# Shaping an antibody against FlgN

The target is the flagellar protein FlgN from Chlamydiia, possibly just one domain of it. The site spans several helices and a loop-rich stretch near the C-terminus.

Target sequence: MDTAVGVLEKMEGILDELVKNAEGLKDISLEGFSEPAISPLQQKQELLVQQLKGLEAAFEGSEKEGQEPELAKISDRISRKLRYFQHLNAVFIENITEGNTLENIWNNTTGLDEILSRPKIDKEK

Starting antibody Fv: VH: QVQLVQSGAEVKKPGASVKVSCKASGYTFTNYYLNWMRQAPGQGLEWMGWINPKSGKTTYADKFQGRVTFTLDTSISTAYMELSRLRSDDTAVYYCARDIKGLPVGAMDKWGQGTLVTVSS VL: DVVMTQSPLSLPVTLGQPASISCRSSQSDLFRRIFSNFHWYLQKPGQSPQLLIYLDVFRAWGVPDRFSGSGSGTDFTLKISRVEAEDVGVYYCMQSNRNSGTFGQGTKLEIK

Folding the sequences together gives this model.
Amino acid sequence: MDTAVGVLEKMEGILDELVKNAEGLKDISLEGFSEPAISPLQQKQELLVQQLKGLEAAFEGSEKEGQEPELAKISDRISRKLRYFQHLNAVFIENITEGNTLENIWNNTTGLDEILSRPKIDKEK
Amino acid sequence: QVQLVQSGAEVKKPGASVKVSCKASGYTFTNYYLNWMRQAPGQGLEWMGWINPKSGKTTYADKFQGRVTFTLDTSISTAYMELSRLRSDDTAVYYCARDIKGLPVGAMDKWGQGTLVTVSS
Amino acid sequence: DVVMTQSPLSLPVTLGQPASISCRSSQSDLFRRIFSNFHWYLQKPGQSPQLLIYLDVFRAWGVPDRFSGSGSGTDFTLKISRVEAEDVGVYYCMQSNRNSGTFGQGTKLEIK
């Protein structure tokens, strides 16, 4: 069983890849729009988001006792990286012309929206 | 010249419903989530929920679940908020606001002018 | 439910002096705190609210660089390096995610 710090370290690693991928999308949008250049990065973003979704269950099952100072530090880093990723995503969207590319971007970020928006307990029926 | 223009003030009796409109111009309506907020006289802001204008998907704050409905007419770039079974403590200014492009993150960069709804017997 | 607690609720400031507004989230779930977003709004007298800072640190379009946001854990701060007359109004923090949003009570900034 992973520790809570270990799960958050895995999450931070995935976020580092998401940020790098989002920086790539932004750079491409500054050089002019190219769908063949963007499509692989959008696919990678979807995979990374699915990996983040899997870590929620791992965190719930992780050992948390005695880790509070380290959890606070890594949580702060993760939160800042998430906010930076969301900002990069907004800049990328602003850089491309409105129209046919926005639907694909919305679709590819929908999974992250579900993670960010989903209540921790969604089985209350 | 992005604008959100809301319908005019309304006076309602307890138990009635109200429907407030929010007409968008100067941008592509379906690319931005719309949020609804309210502000009781002399009080702070309260979030009521959002609607995705592309899909029609909605989320309502728990406090309003079962009493509020968000709808759209995309042919005229207009959103609607309907609040039913009104009580006197529903007296407030109601706002629509768009989120920043791409994600519903709660960063509302354009707001309507507000619609005063007064609920009194 | 999340409660956002602002301090102070009333903030008289001399023109040209700095101002600072604090906001604290009651969110206890670590996972939800990590994924929650924080924003700052200003409502000038007689106007609709306007976005100042989004995602904790990013200034909205047209917002002067004398406004800055920061935060860590559940504690968030808006700073104004030099208050000007046009800064008068009520400041709200907000915590949001896709399924929820909560504003603080507001901080009324006035020139003394």

All structures and binding effects here come from computation rather than experiment. Numbering runs sequentially along each chain; antibody residues are marked VH or VL, and unmarked ones belong to FlgN.

## VL CDR3 and the target's tail

VL N99 rests against S117 and P119 and hydrogen-bonds to the S117 backbone. Does VL N99H make a better binder? No, predicted binding is about the same, so the starting design stays. Histidine lies against P119 and K120, while R83 trades its contact with VL D56 for hydrogen bonds to VL N37 and the VL I34 backbone. The S117 bond appears dispensable.

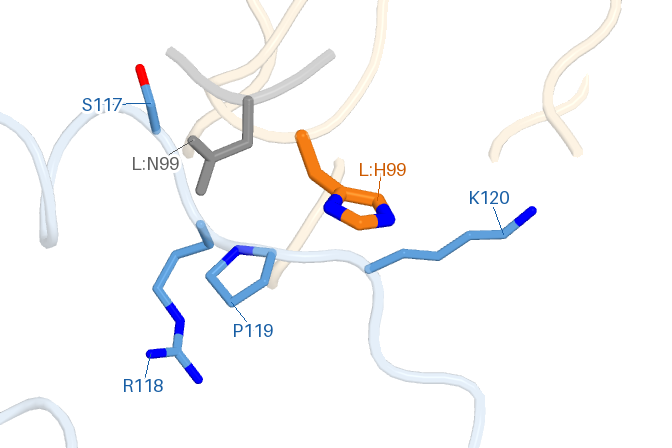
VL N99H beside S117, P119 and K120, with the old side chain gray, the new one orange and the target blue. These views use one predicted model apiece and draw its polar contacts as dashes; the text counts only contacts that most of the models share.

## Along the central helix

VL F58 lies against Y84 and H87, VH V105 grazes Q86, and VH K54 has no lasting contact. Do VH K54A, VH V105H and VL F58K help the antibody stick? No, predicted binding is far worse, and no reliable complex emerges. Lost aromatic packing is a plausible cause, though any of these changes could contribute.

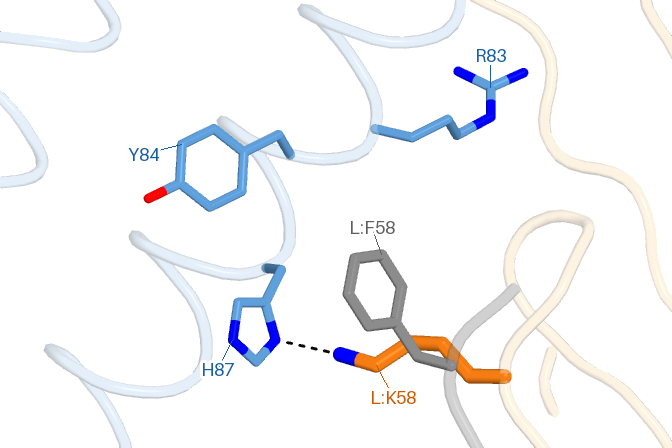
VL F58K near R83, Y84 and H87.

VH K101 touches I93, VH L103 touches Q86, and VL F31 meets M11 and E56. How should a variant with VH K101M, VH L103K and VL F31Y rank against the best design so far? Below it, in the prediction. Methionine moves to Q86 and A90, lysine reaches T110, D113 and the T109 backbone, and tyrosine touches F59 and hydrogen-bonds to E56. The new polar contacts may not repay the lost packing on I93 and M11.

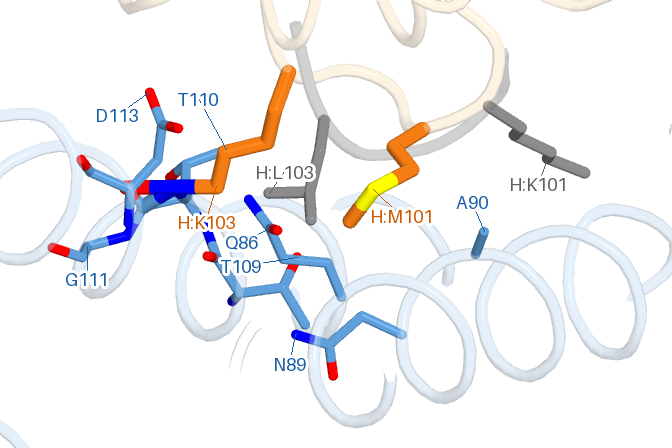
VH K101M and VH L103K among Q86, A90, T109 and D113.

## The CDR1 loops and their neighbors

VH T30 makes no regular contact with FlgN. Should VH T30L be avoided? Not necessarily; it is predicted to be neutral, and is not kept. Leucine finds no partner either, which probably explains why.

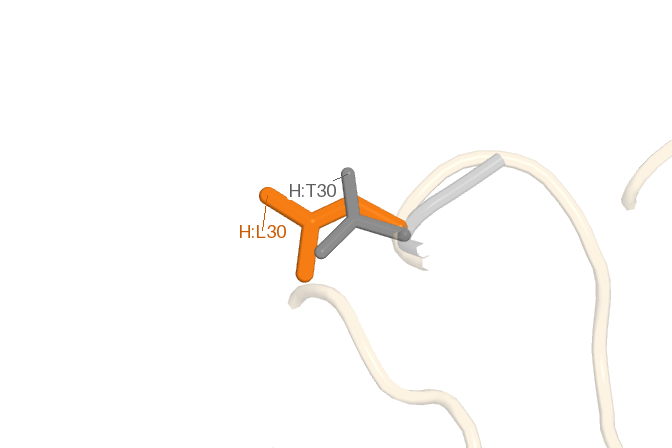
VH T30L, with the old binder laid onto the new pose and no target residue close enough to draw.

VL L30 touches L71, VL F38 brushes R83, and VL L55 sits against R83, Q86 and H87. Do VL L30M, VL F38Q and VL L55Q improve the binder? No, it is predicted to be worse. Methionine adds A72 and S75, VL Q38 still brushes R83, and VL Q55 hydrogen-bonds to Q86 but leaves H87. VL F35 also loses I115. Reduced hydrophobic packing may outweigh new VH contacts with W106 and E114.

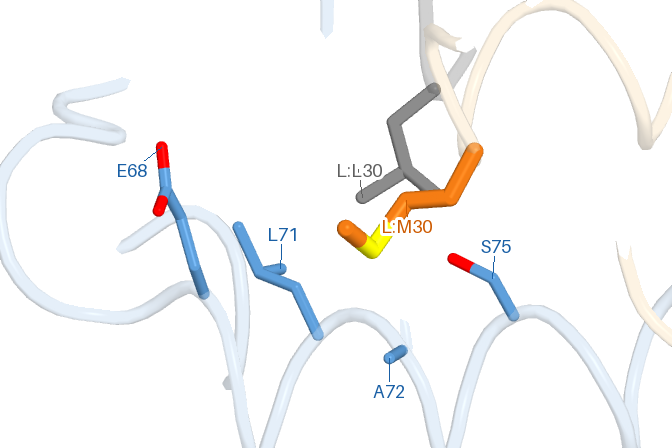
VL L30M near L71, A72 and S75, with the old binder laid onto the new pose.

VL I34 nestles against S75 and I78. Would you expect VL I34S to tighten the grip? No, computed binding falls sharply, leaving no dependable pose. This trial isolates one change, and suggests that a small polar serine cannot replace isoleucine's nonpolar bulk against the helix.

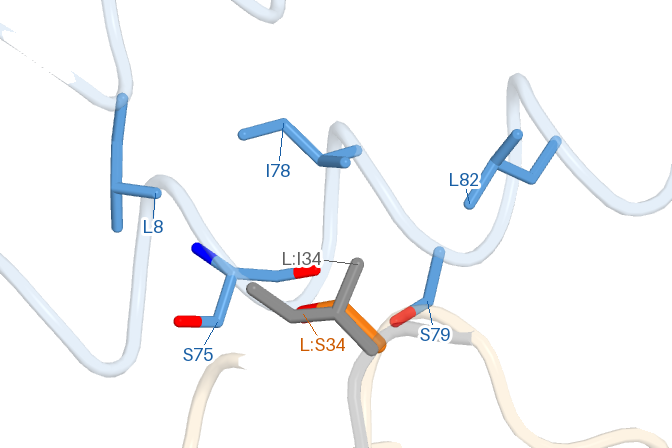
VL I34S, laid onto the earlier pose, near S75, I78 and L82.

VL D29 forms a salt bridge with K120. Where should VL D29W rank against the best design so far, still the starting one? Far below it in predicted binding, with its placement uncertain. Tryptophan removes the charge pairing, and its bulk may also disturb the loop.

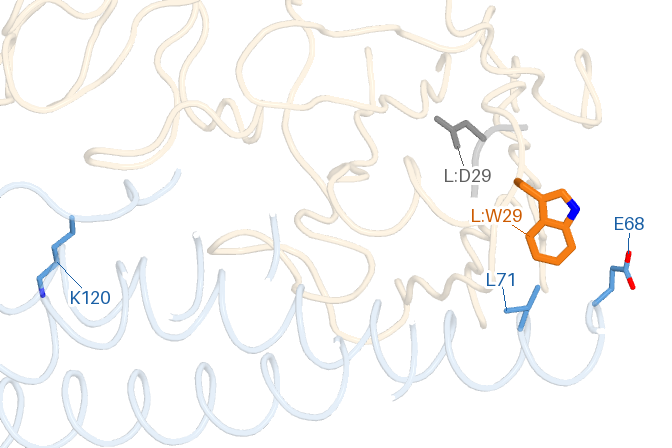
VL D29W with E68, L71 and K120.

## The CDR3 loops and the target's loops

Return to VL N99, which touches P119 and bonds to the S117 backbone. Should VL N99D be avoided? No, it boosts predicted binding and is carried forward. Aspartate makes no persistent contact, so contacts do not explain the gain. Longer-range attraction to R118, K120 and K123 is one possibility.

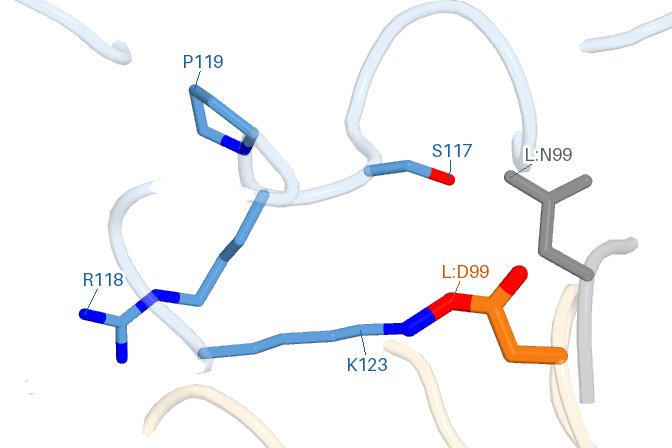
VL N99D near S117, R118, P119 and K123.

In this updated design, VH K101 touches I93 and hydrogen-bonds to N107. Does VH K101R make a better binder? Yes, the prediction improves, and the change is kept. Arginine retains I93, reaches T97 and forms a salt bridge with E103. Elsewhere, VL L30 gains F59 and VL F35 gains M11. The longer side chain probably helps by reaching polar partners while its stem still covers I93.

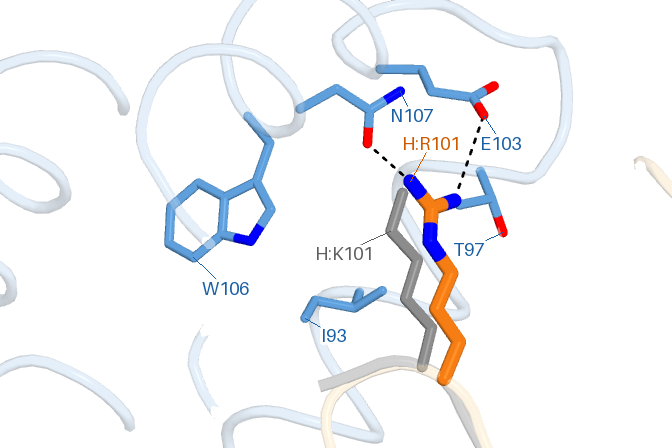
VH K101R with I93, T97, E103 and N107.

## VL CDR1 against the helices

VL F31 now contacts M11, E56, F59 and R118. Does VL F31L help the antibody hold on? No, modelled binding stays roughly where it is, and phenylalanine remains. Leucine exchanges M11 for E60 and keeps the other partners, with some contacts reshuffled nearby. A hydrophobic side chain without a ring seems sufficient here.

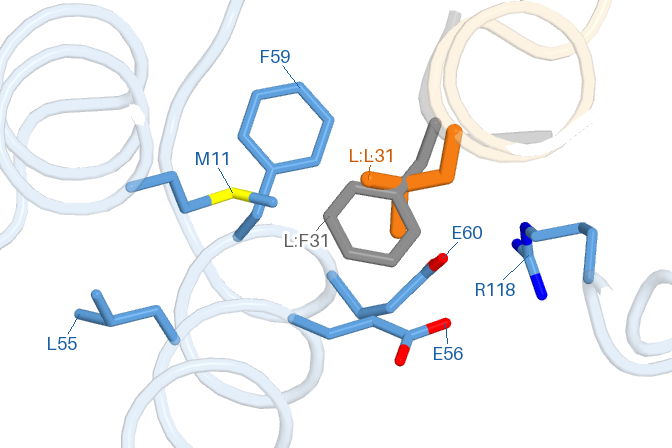
VL F31L among M11, E56, F59, E60 and R118.

VL L30 meets F59, L71 and S75, VL I34 meets S75, and VL F58 covers R83, Y84 and H87. How should VL L30F, VL I34V and VL F58L together rank? Far below the best design so far in predicted binding, with no trustworthy pose. All remain hydrophobic, so size and shape probably matter, although this trial cannot show at which position.

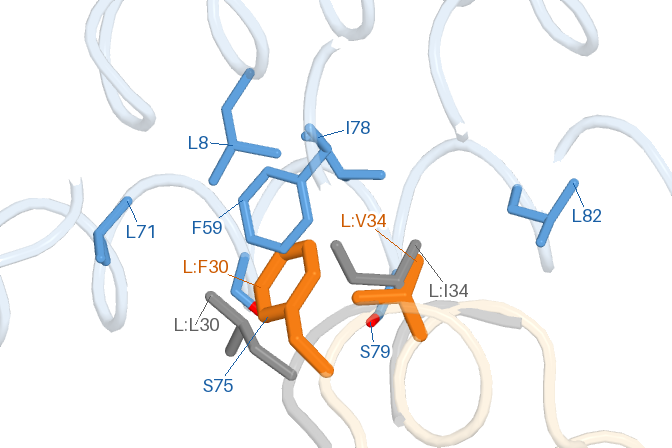
VL I34V and VL L30F near F59, L71, S75 and I78.

## VH CDR3 and its surroundings

VH N31 hydrogen-bonds to E103, VH I100 skims A90, and the VH G102 backbone bonds to N89. Should the combination of VH N31F, VH I100W and VH G102W be avoided? Yes, predicted binding drops steeply, and the complex cannot be placed reliably. The large aromatics may crowd the surface, and replacing glycine may restrict the loop's shape.

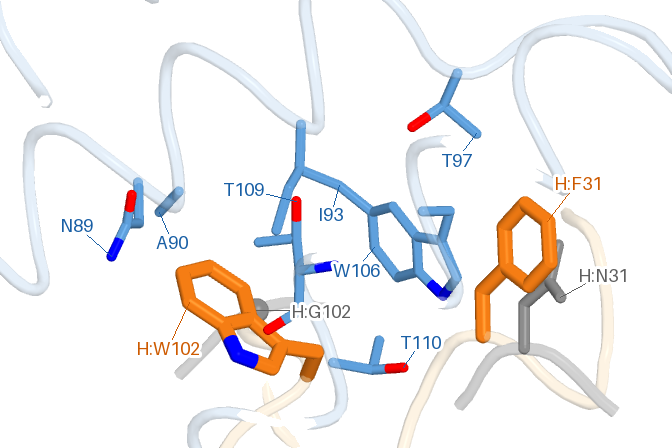
VH G102W and VH N31F near N89, I93, T97 and W106.

VH L103 touches Q86 and A90, VH P104 touches Q86, and VL R98 touches S117. Do VH L103I, VH P104S and VL R98P make a better binder? Yes, predicted binding improves, and all are carried forward. Isoleucine keeps Q86, serine hydrogen-bonds to D113 and through its backbone to Q86, and proline settles against D113 and L116. VL N37 also bonds to Q86, and VH R101 to the W106 backbone. Replacing the VH proline supplies both a hydroxyl and a backbone NH, which may help, but the credit belongs to the group.

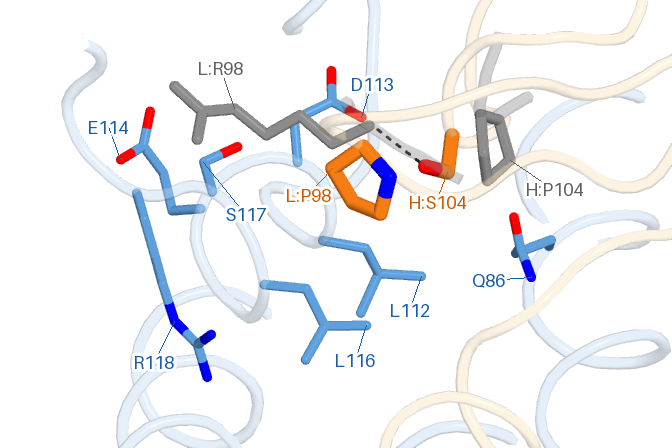
VL R98P and VH P104S with Q86, D113, L116 and S117.

The VH G102 backbone still bonds to N89, VL L30 meets F59, L71 and S75, and VL N97 grazes L116. Do VH G102Y, VL L30Y and VL N97I make the antibody stick better? No, predicted binding is far worse, and the changes are dropped. VH Y102 only brushes W106, VL Y30 trades F59 for A72, and VL I97 has no stable partner. The pose shifts, and VH CDR3 loses contacts with Q86, N89 and I93, perhaps because tyrosine cannot fit where glycine does.

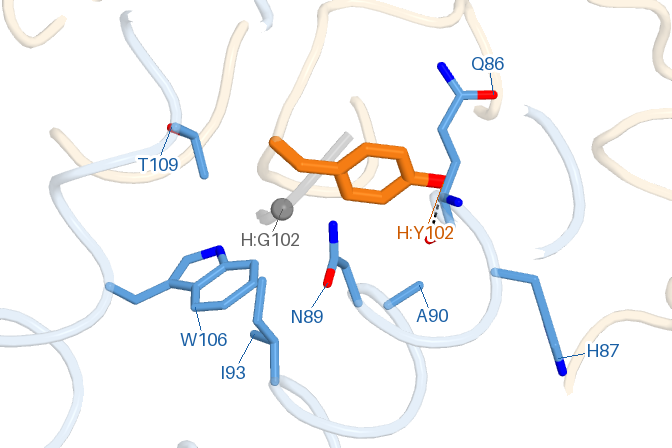
VH G102Y near Q86, N89, I93 and W106.

## The whole interface

The best design overall carries VH K101R, VH L103I, VH P104S, VL R98P and VL N99D. It is predicted to bind far better than the start, with a confidently modelled interface.

Final sequence: VH: QVQLVQSGAEVKKPGASVKVSCKASGYTFTNYYLNWMRQAPGQGLEWMGWINPKSGKTTYADKFQGRVTFTLDTSISTAYMELSRLRSDDTAVYYCARDIRGISVGAMDKWGQGTLVTVSS VL: DVVMTQSPLSLPVTLGQPASISCRSSQSDLFRRIFSNFHWYLQKPGQSPQLLIYLDVFRAWGVPDRFSGSGSGTDFTLKISRVEAEDVGVYYCMQSNPDSGTFGQGTKLEIK

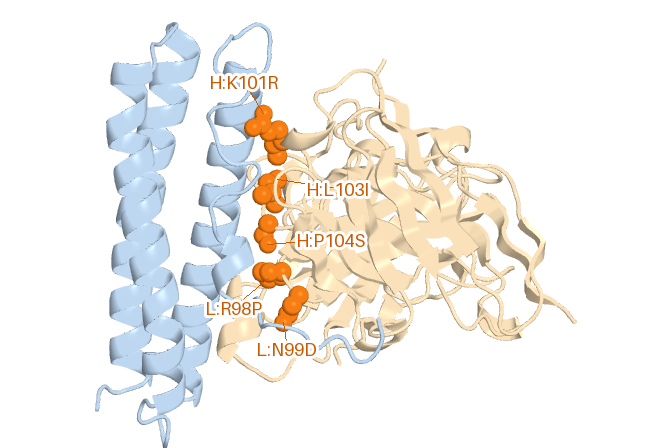
The final complex, with FlgN pale blue, the antibody pale orange and side chains that differ from the start as orange spheres.

The predictions favor a well-fitted hydrophobic VL CDR1: VL L30 against F59 and L71, VL I34 against S75 and I78, and VL F35 against M11, L82 and I115. VL position 31 accepts phenylalanine or leucine. Nonpolar VL L55 and aromatic VL F58 cover the region around H87, though their changes are tested only in groups.

In VH CDR3, they favor arginine at 101 over I93, glycine at 102 beside N89, and VH I103 and VH S104, together with VL P98, around Q86 and D113. Aspartate is favored at VL 99 and, over tryptophan, at VL 29, even though K120 pairs with VH D62 in the final model.

They argue against serine at VL 34, and against combinations that put bulky aromatics at VH 102 or VL 30 or make VL 55 or VL 58 polar.